# Nanobody design against the Ureaplasma diversum DUF4258 domain-containing protein

The surface covered by this nanobody spans strands, helices and loops of the DUF4258 domain-containing protein from Ureaplasma diversum, and mixes charged, polar and hydrophobic side chains. All structures and effects on binding described here come from computation, and none from experiment.

Target sequence: MSYYGIIKYKLTDHAISRLKQREPKFKDMSNIMISAHINQRLNNIRPAYTDTNGYLVYIDPYNHGYSFLINQDNIVITYTKRSINKGDFYAKRRW

Starting nanobody (VHH, 113 residues): QVQLQESGGGLVQAGGSLRLSCAASGNDFVFYRMGWYRQAPGKEREFVAAISSSGRENYADSVKGRFTISRDNAKNTVYLQMNSLKPEDTAVYYCASGFEEYWGQGTQVTVSS

Structure prediction before any mutation:
């Protein structure tokens, strides 16, 4: 299987919005260009951990203060600052 | 960014039923793991039920067999069917998307004995 031209991770509209908000260079890119760029970041790393809500947490290698939250179907749910709490803010509840 | 609105709460006698709804904004609902939480006065907010994007359901032990979570992706809505209600179920019920601390406003459920 060739990964050239294959996008493994699909970005939600919300994730794209967060990327544009946090990295202004994305505001000038099409969604296709953003997707390709983010997939290149993600294809070279493994998830750091799974959060208590069941999302895989990938630390952005280009901006280590931020993480991608990705579900089990390789959908990028959001792009957010890494939590400093031991569990996420839902940590008092099971999923 | 994501807006959540709960509805369907009210006053009901023990043994009765209620159905809660939570409408979500945006185009990405189909990808979200959605959950219901509740908070009684003087207590911490506790987990009730969750449903994954693929439909896998999880329940707190205290509600298994009485409560059913479901979702309608066409309507961007998650539901909580609450049967065989007990006074202990009295709480404000909150809907949550499980990321970025998005909570609804809550809906009050009061179960009288």

Numbering runs sequentially along each chain and follows no antibody scheme. Each round mutates the incumbent, meaning the best design so far, and is compared with it. The first incumbent is the starting nanobody, which cannot be placed on the target with confidence.

## Round 1: p.Tyr32Arg

What is modeled here is p.Tyr32Arg in CDR1, and it appears to impair binding. A long, positively charged side chain replaces an aromatic ring. Neither version has a reliable position on the target, so contacts cannot explain the difference. The starting design stays.

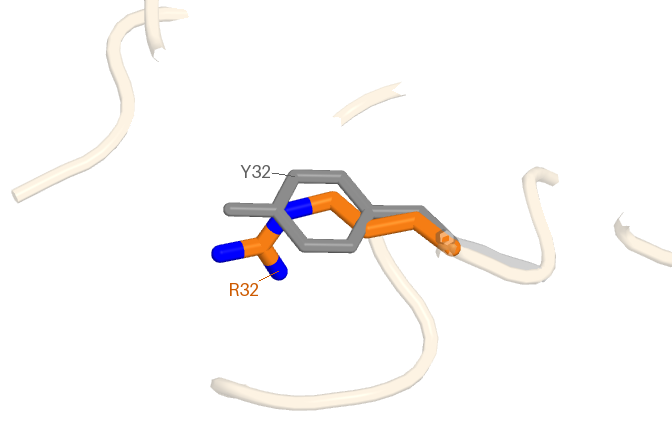
Close-up of p.Tyr32Arg with the old binder laid onto the new pose, old side chain gray and new one orange; target residues, blue in these close-ups, are too distant to be drawn. Only one of the repeated predictions is pictured each time, with dashes for its possible hydrogen bonds; a bond that most other predictions lack is treated as absent in the text.

## Round 2: p.Asp28Thr

The thing to know about p.Asp28Thr is that it is predicted to weaken the interaction. This CDR1 site loses its negative charge and gains a branched, neutral side chain. The placement remains uncertain, leaving no structural explanation, and Asp28 is retained.

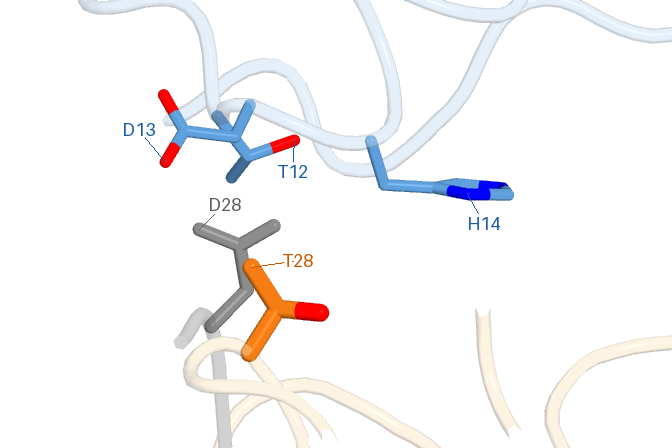
The p.Asp28Thr site with target Thr12, Asp13 and His14.

## Round 3: p.Ala96Leu/p.Ser97Glu

In the p.Ala96Leu/p.Ser97Glu variant, predicted recognition of the target is poorer than in the incumbent. Two small residues at the base of CDR3 become larger, one hydrophobic and one acidic. With no dependable model of the complex, the cause is unclear, and both mutations are dropped.

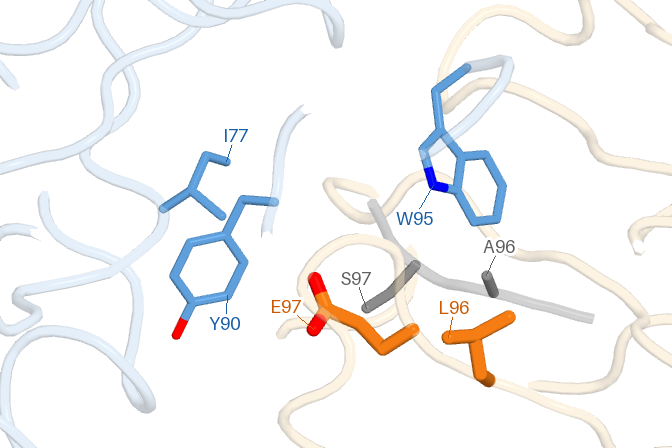
The p.Ala96Leu/p.Ser97Glu sites with target Ile77, Tyr90 and Trp95.

## Round 4: p.Gly35Arg

Our model suggests that p.Gly35Arg hinders recognition of the target. It adds bulk and charge at the end of CDR1, where glycine has no side chain. Again there are no trustworthy contacts to interpret, and the starting design remains the incumbent.

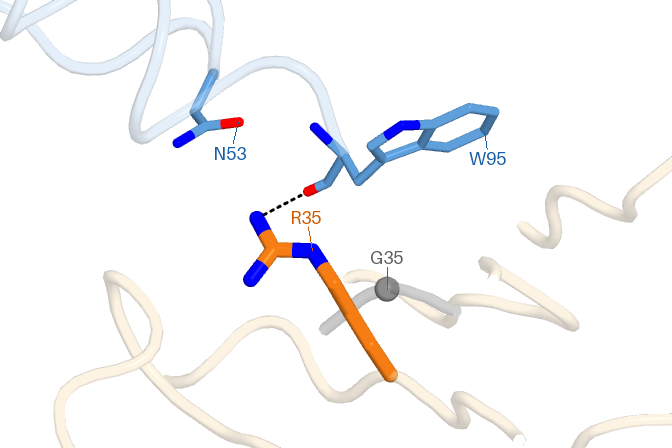
The p.Gly35Arg site with target Asn53 and Trp95.

## Round 5: p.Tyr32Phe

The p.Tyr32Phe variant's affinity is estimated to be higher than the incumbent's. The nanobody now takes up a defined position, with Phe32 of CDR1 resting against Ile77 on a target strand.

Only a hydroxyl group has been removed. A plausible reading is that this hydrophobic spot suits a plain ring better than the polar tip of tyrosine or the charge of arginine, both of which are costly to shield from water. This variant becomes the incumbent.

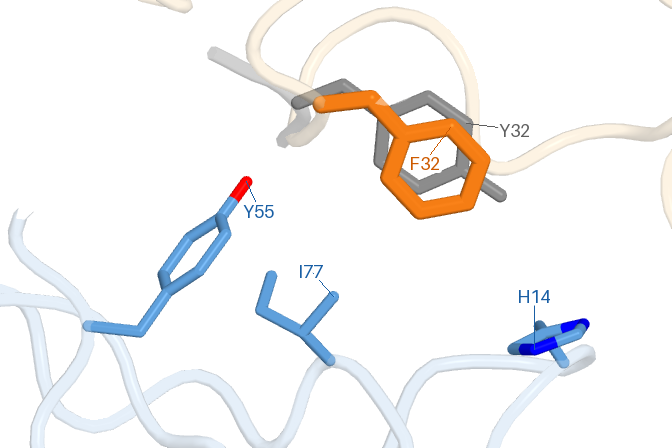
The p.Tyr32Phe site with target His14, Tyr55 and Ile77.

## Round 6: p.Phe32Ile

Modeled next is p.Phe32Ile, which appears to impair binding severely. The ring that lay against target Ile77 is gone, and the complex no longer has a convincing arrangement. Isoleucine is hydrophobic too, but shorter and branched near the backbone, so the site probably needs the reach and flat shape of phenylalanine as well as its nonpolar character. Phe32 stays.

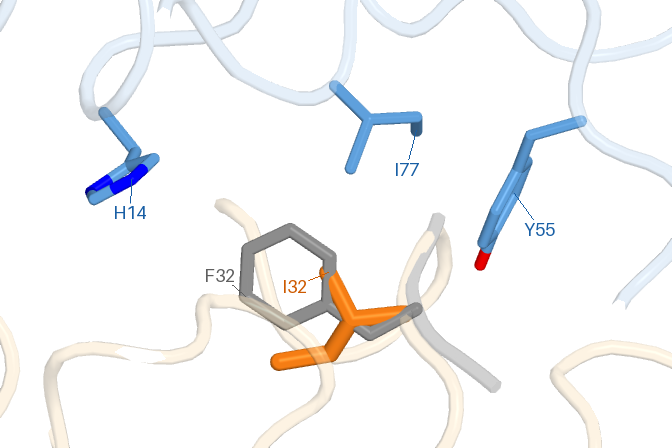
The p.Phe32Ile site with target His14, Tyr55 and Ile77.

## Round 7: p.Ser54Arg

The main point about p.Ser54Arg is that it strengthens the predicted interaction. Ser54 in CDR2 has no lasting contact with the target, whereas arginine reaches Asp73 in a target loop and forms a salt bridge.

Elsewhere, binder Arg33 comes to lie against target Asn53. Binder Asn27 loses its hydrogen bond to target Asp13, and binder Phe47 parts from target Arg94. The new charge pair seems to outweigh those losses, and Arg54 is carried forward.

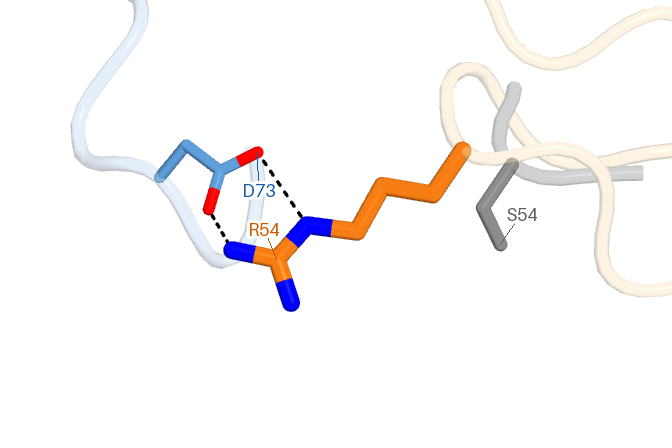
The p.Ser54Arg site with target Asp73.

## Round 8: p.Glu101Ile

With p.Glu101Ile, computed recognition is far poorer than in the incumbent, and the nanobody can no longer be placed reliably. Glu101 in CDR3 makes no persistent target contact at this stage, so no lost bond accounts for the result. The acid may matter for the loop's shape or charge. It is retained.

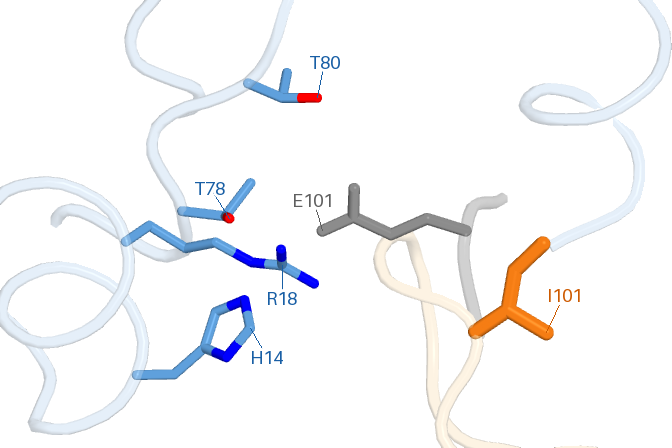
The p.Glu101Ile site with target His14, Arg18, Thr78 and Thr80.

## Round 9: p.Asp28His/p.Ala50Phe

The model suggests that p.Asp28His/p.Ala50Phe greatly hinders recognition. In the incumbent, Asp28 of CDR1 sits against target Thr12 and Asp13 and hydrogen-bonds to the backbone of Asp13 and His14, despite the like charge on Asp13. Ala50 of CDR2 touches target Trp95.

The double mutant has no settled position. Histidine may fail to reproduce the backbone bonds, or phenylalanine may crowd the tryptophan, but the effects cannot be separated. Both mutations are discarded.

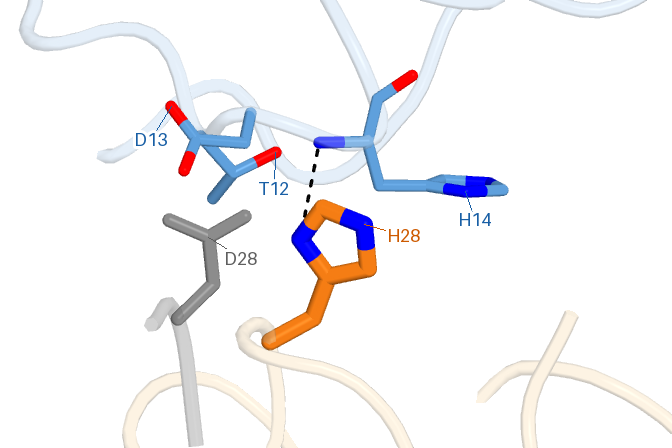
The p.Asp28His site with target Thr12, Asp13 and His14.

## Round 10: p.Arg33Thr/p.Asn58Arg

Affinity of the p.Arg33Thr/p.Asn58Arg variant is estimated to exceed the incumbent's. In CDR1, Thr33 preserves the arginine's packing against target Asn53, its hydrogen bond to that residue's backbone, and the bond from its own backbone to target Tyr55. It gives up contact with target Trp95.

In CDR2, Asn58 has no steady partner, but Arg58 lies against that same tryptophan and hydrogen-bonds to the backbone of target Thr52. The backbone of binder Phe31 also gains a bond to target Asn71. A compact residue seems sufficient at 33 when a long one reaches in from 58, though neither mutation can be credited alone. Both are kept.

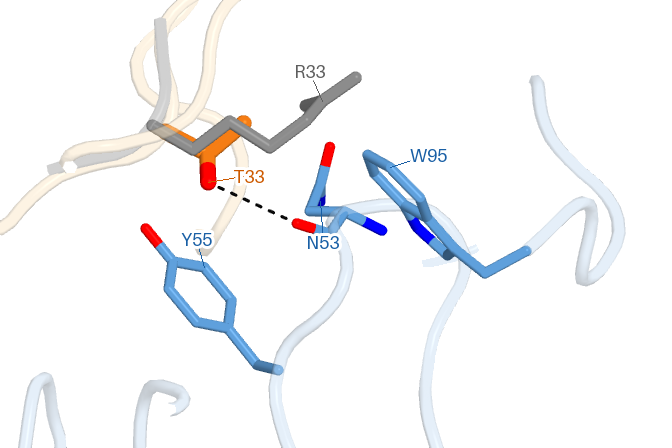
The p.Arg33Thr site with target Asn53, Tyr55 and Trp95.

## Round 11: p.Ser53Arg

The mutation modeled in this case is p.Ser53Arg, and it appears to impair binding. Ser53 in CDR2 only grazes target Asn71 and Asp73, while arginine forms a salt bridge with Asp73. New contacts also join binder Phe31 to target Lys10, binder Tyr37 to target Phe89, and binder Arg58 to the backbone of target Arg94.

However, binder Phe31 loses its backbone bond to target Asn71, and binder Thr33 loses its bond and packing with target Asn53. The incumbent already pairs Arg54 with that aspartate, so another arginine probably adds too little to offset the disturbance of CDR1. Ser53 stays.

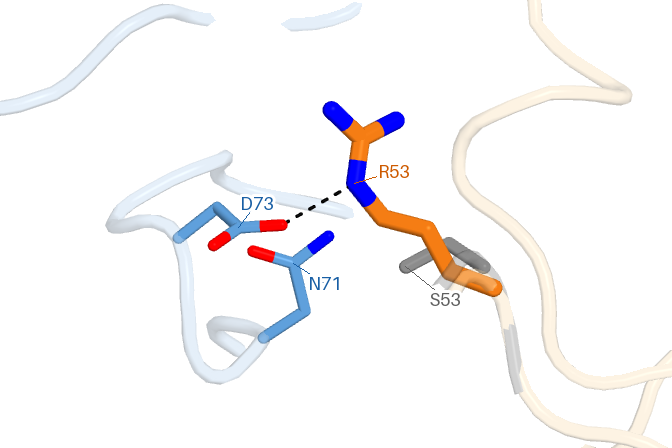
The p.Ser53Arg site with target Asn71 and Asp73.

## Round 12: p.Phe99Gly

What matters about p.Phe99Gly is that it is expected to weaken the interaction. Phe99 in CDR3 nestles among target His14, Tyr55, Ile77 and Thr78, whereas glycine merely brushes target Asn53, Tyr55, Leu69 and Thr78.

The nanobody shifts, bringing its Glu100 against target His14 and Thr78. Binder Arg58 leaves target Trp95, and binder Gly98 loses its backbone bond to target Asn53. The rearrangement apparently cannot replace the surface buried by the ring, and Phe99 is retained.

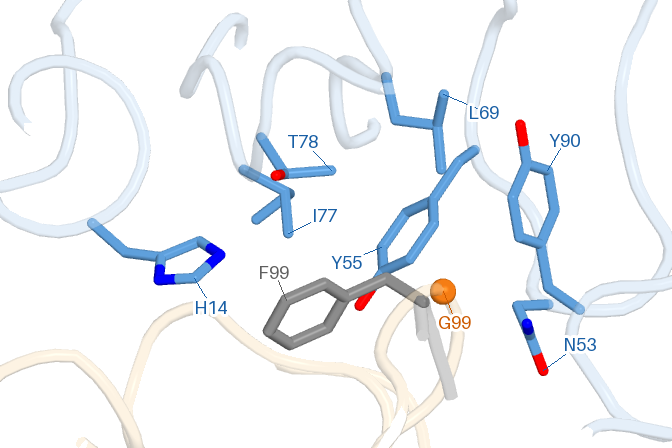
The p.Phe99Gly site with target His14, Asn53, Tyr55, Leu69, Ile77, Thr78 and Tyr90.

## Round 13: p.Glu100Tyr

In the p.Glu100Tyr variant, modeled recognition is improved over the incumbent. Glu100 in CDR3 hydrogen-bonds to target His14 and Thr78 and forms a salt bridge with target Arg18. Tyrosine takes a different role, lying against Tyr90 and Ala91 in a target helix and hydrogen-bonding to target Asn53.

The nanobody repositions, and its Glu101 now holds the bonds to His14, Thr78 and Arg18. Binder Arg58 also gains a hydrogen bond to target Asn53. The benefit likely comes from adding aromatic packing while the neighboring glutamate keeps the polar site satisfied. Tyr100 joins the incumbent.

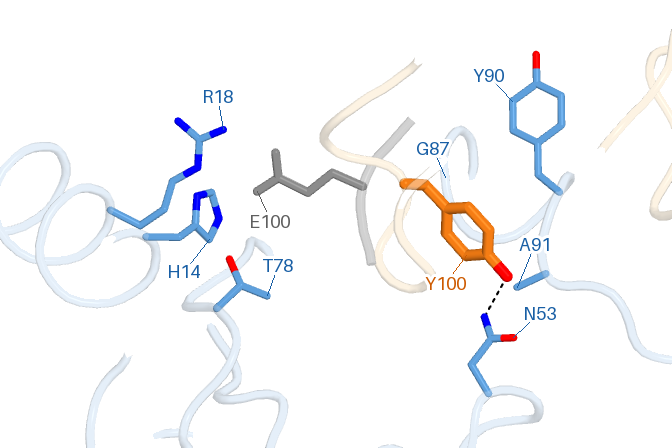
The p.Glu100Tyr site with target His14, Arg18, Asn53, Thr78, Gly87, Tyr90 and Ala91.

## Round 14: p.Arg58Tyr/p.Glu101Asp

Our model indicates that p.Arg58Tyr/p.Glu101Asp strongly hinders recognition, leaving no credible arrangement of the complex. In the incumbent, Arg58 lies against target Thr52 and hydrogen-bonds to its backbone and to Asn53, while Glu101 engages target His14, Arg18 and Thr78.

Tyrosine lacks arginine's flexibility and multiple hydrogen-bond donors. Aspartate keeps the negative charge but is one carbon shorter and may fall short of its partners. Either change could be responsible, and neither is kept.

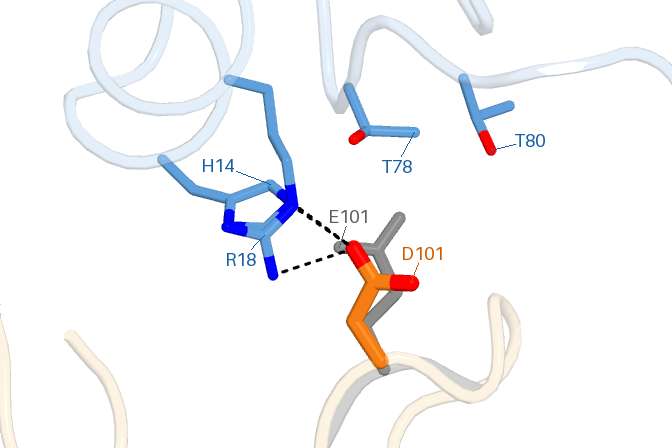
The p.Glu101Asp site with target His14, Arg18, Thr78 and Thr80.

## Round 15: p.Gly98Asn/p.Tyr100Gly

The p.Gly98Asn/p.Tyr100Gly variant's affinity is estimated to be much lower than the incumbent's, and its placement is uncertain. Before the change, both the Gly98 backbone and Tyr100 hydrogen-bond to target Asn53, and the tyrosine rests on target Tyr90 and Ala91.

Glycine at 100 removes the ring, while asparagine at 98 may crowd the interface or restrict the bend of CDR3. Their separate costs are unknown, and the incumbent stands.

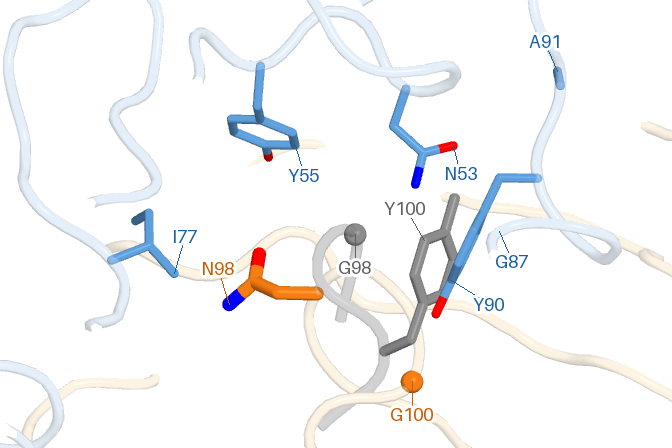
The p.Gly98Asn/p.Tyr100Gly sites with target Asn53, Tyr55, Ile77, Gly87, Tyr90 and Ala91.

## Round 16: p.Arg58Tyr/p.Tyr102Asp

Modeled here is p.Arg58Tyr/p.Tyr102Asp, which appears to impair binding sharply. It removes the arginine that holds target Thr52 and Asn53, along with the CDR3 tyrosine that packs against and hydrogen-bonds to target His14. No reliable complex emerges.

Both variants carrying Tyr58 fare badly, which casts suspicion on it, but it is never tested alone. Replacing the ring at 102 with a small acid could be damaging by itself. The incumbent is unchanged.

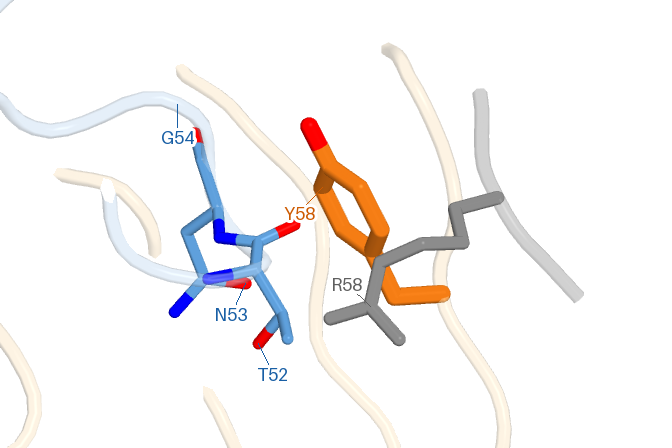
The p.Arg58Tyr site with target Thr52, Asn53 and Gly54.

## The resulting design

The best design is the one from round 13, carrying p.Tyr32Phe/p.Arg33Thr/p.Ser54Arg/p.Asn58Arg/p.Glu100Tyr. Its predicted binding is far better than that of the starting nanobody, and its interface is modeled with confidence.

Final sequence: QVQLQESGGGLVQAGGSLRLSCAASGNDFVFFTMGWYRQAPGKEREFVAAISSRGRERYADSVKGRFTISRDNAKNTVYLQMNSLKPEDTAVYYCASGFYEYWGQGTQVTVSS

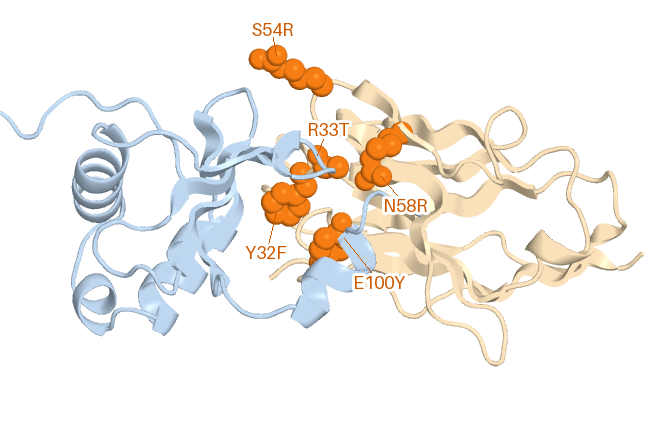
The whole final complex, with the target pale blue, the binder pale orange and side chains that differ from the start as orange spheres.

## What this target wants from a binder

The predictions favor an aromatic core. Binder Phe32 covers target Ile77, and binder Phe99 fills the space among target His14, Tyr55, Ile77 and Thr78. Binder Tyr100 extends the packing to target Tyr90 and Ala91, while binder Tyr102 rests on His14. The framework contributes too, with Trp103 against target Tyr90, and Glu46 and Phe47 against target Trp95.

Around that core, the models favor long charged side chains: binder Arg54 facing target Asp73, and binder Glu101 facing target Arg18, His14 and Thr78. Binder Thr33, Arg58, Tyr100 and the Gly98 backbone supply hydrogen bonds around target Asn53. Binder Asp28 bonds to the backbone at target Asp13 and His14, and is worth keeping despite the nearby like charge.

The predictions argue against tyrosine, arginine or isoleucine at binder position 32, removal of the ring at 99, isoleucine at 101, and an extra arginine at 53 beside Arg54. Evidence against Phe50, Tyr58 and the other changes made only in pairs is less specific. Overall, the models favor new contacts that leave the existing packing and hydrogen-bond network satisfied, even if a neighboring residue has to take over part of it.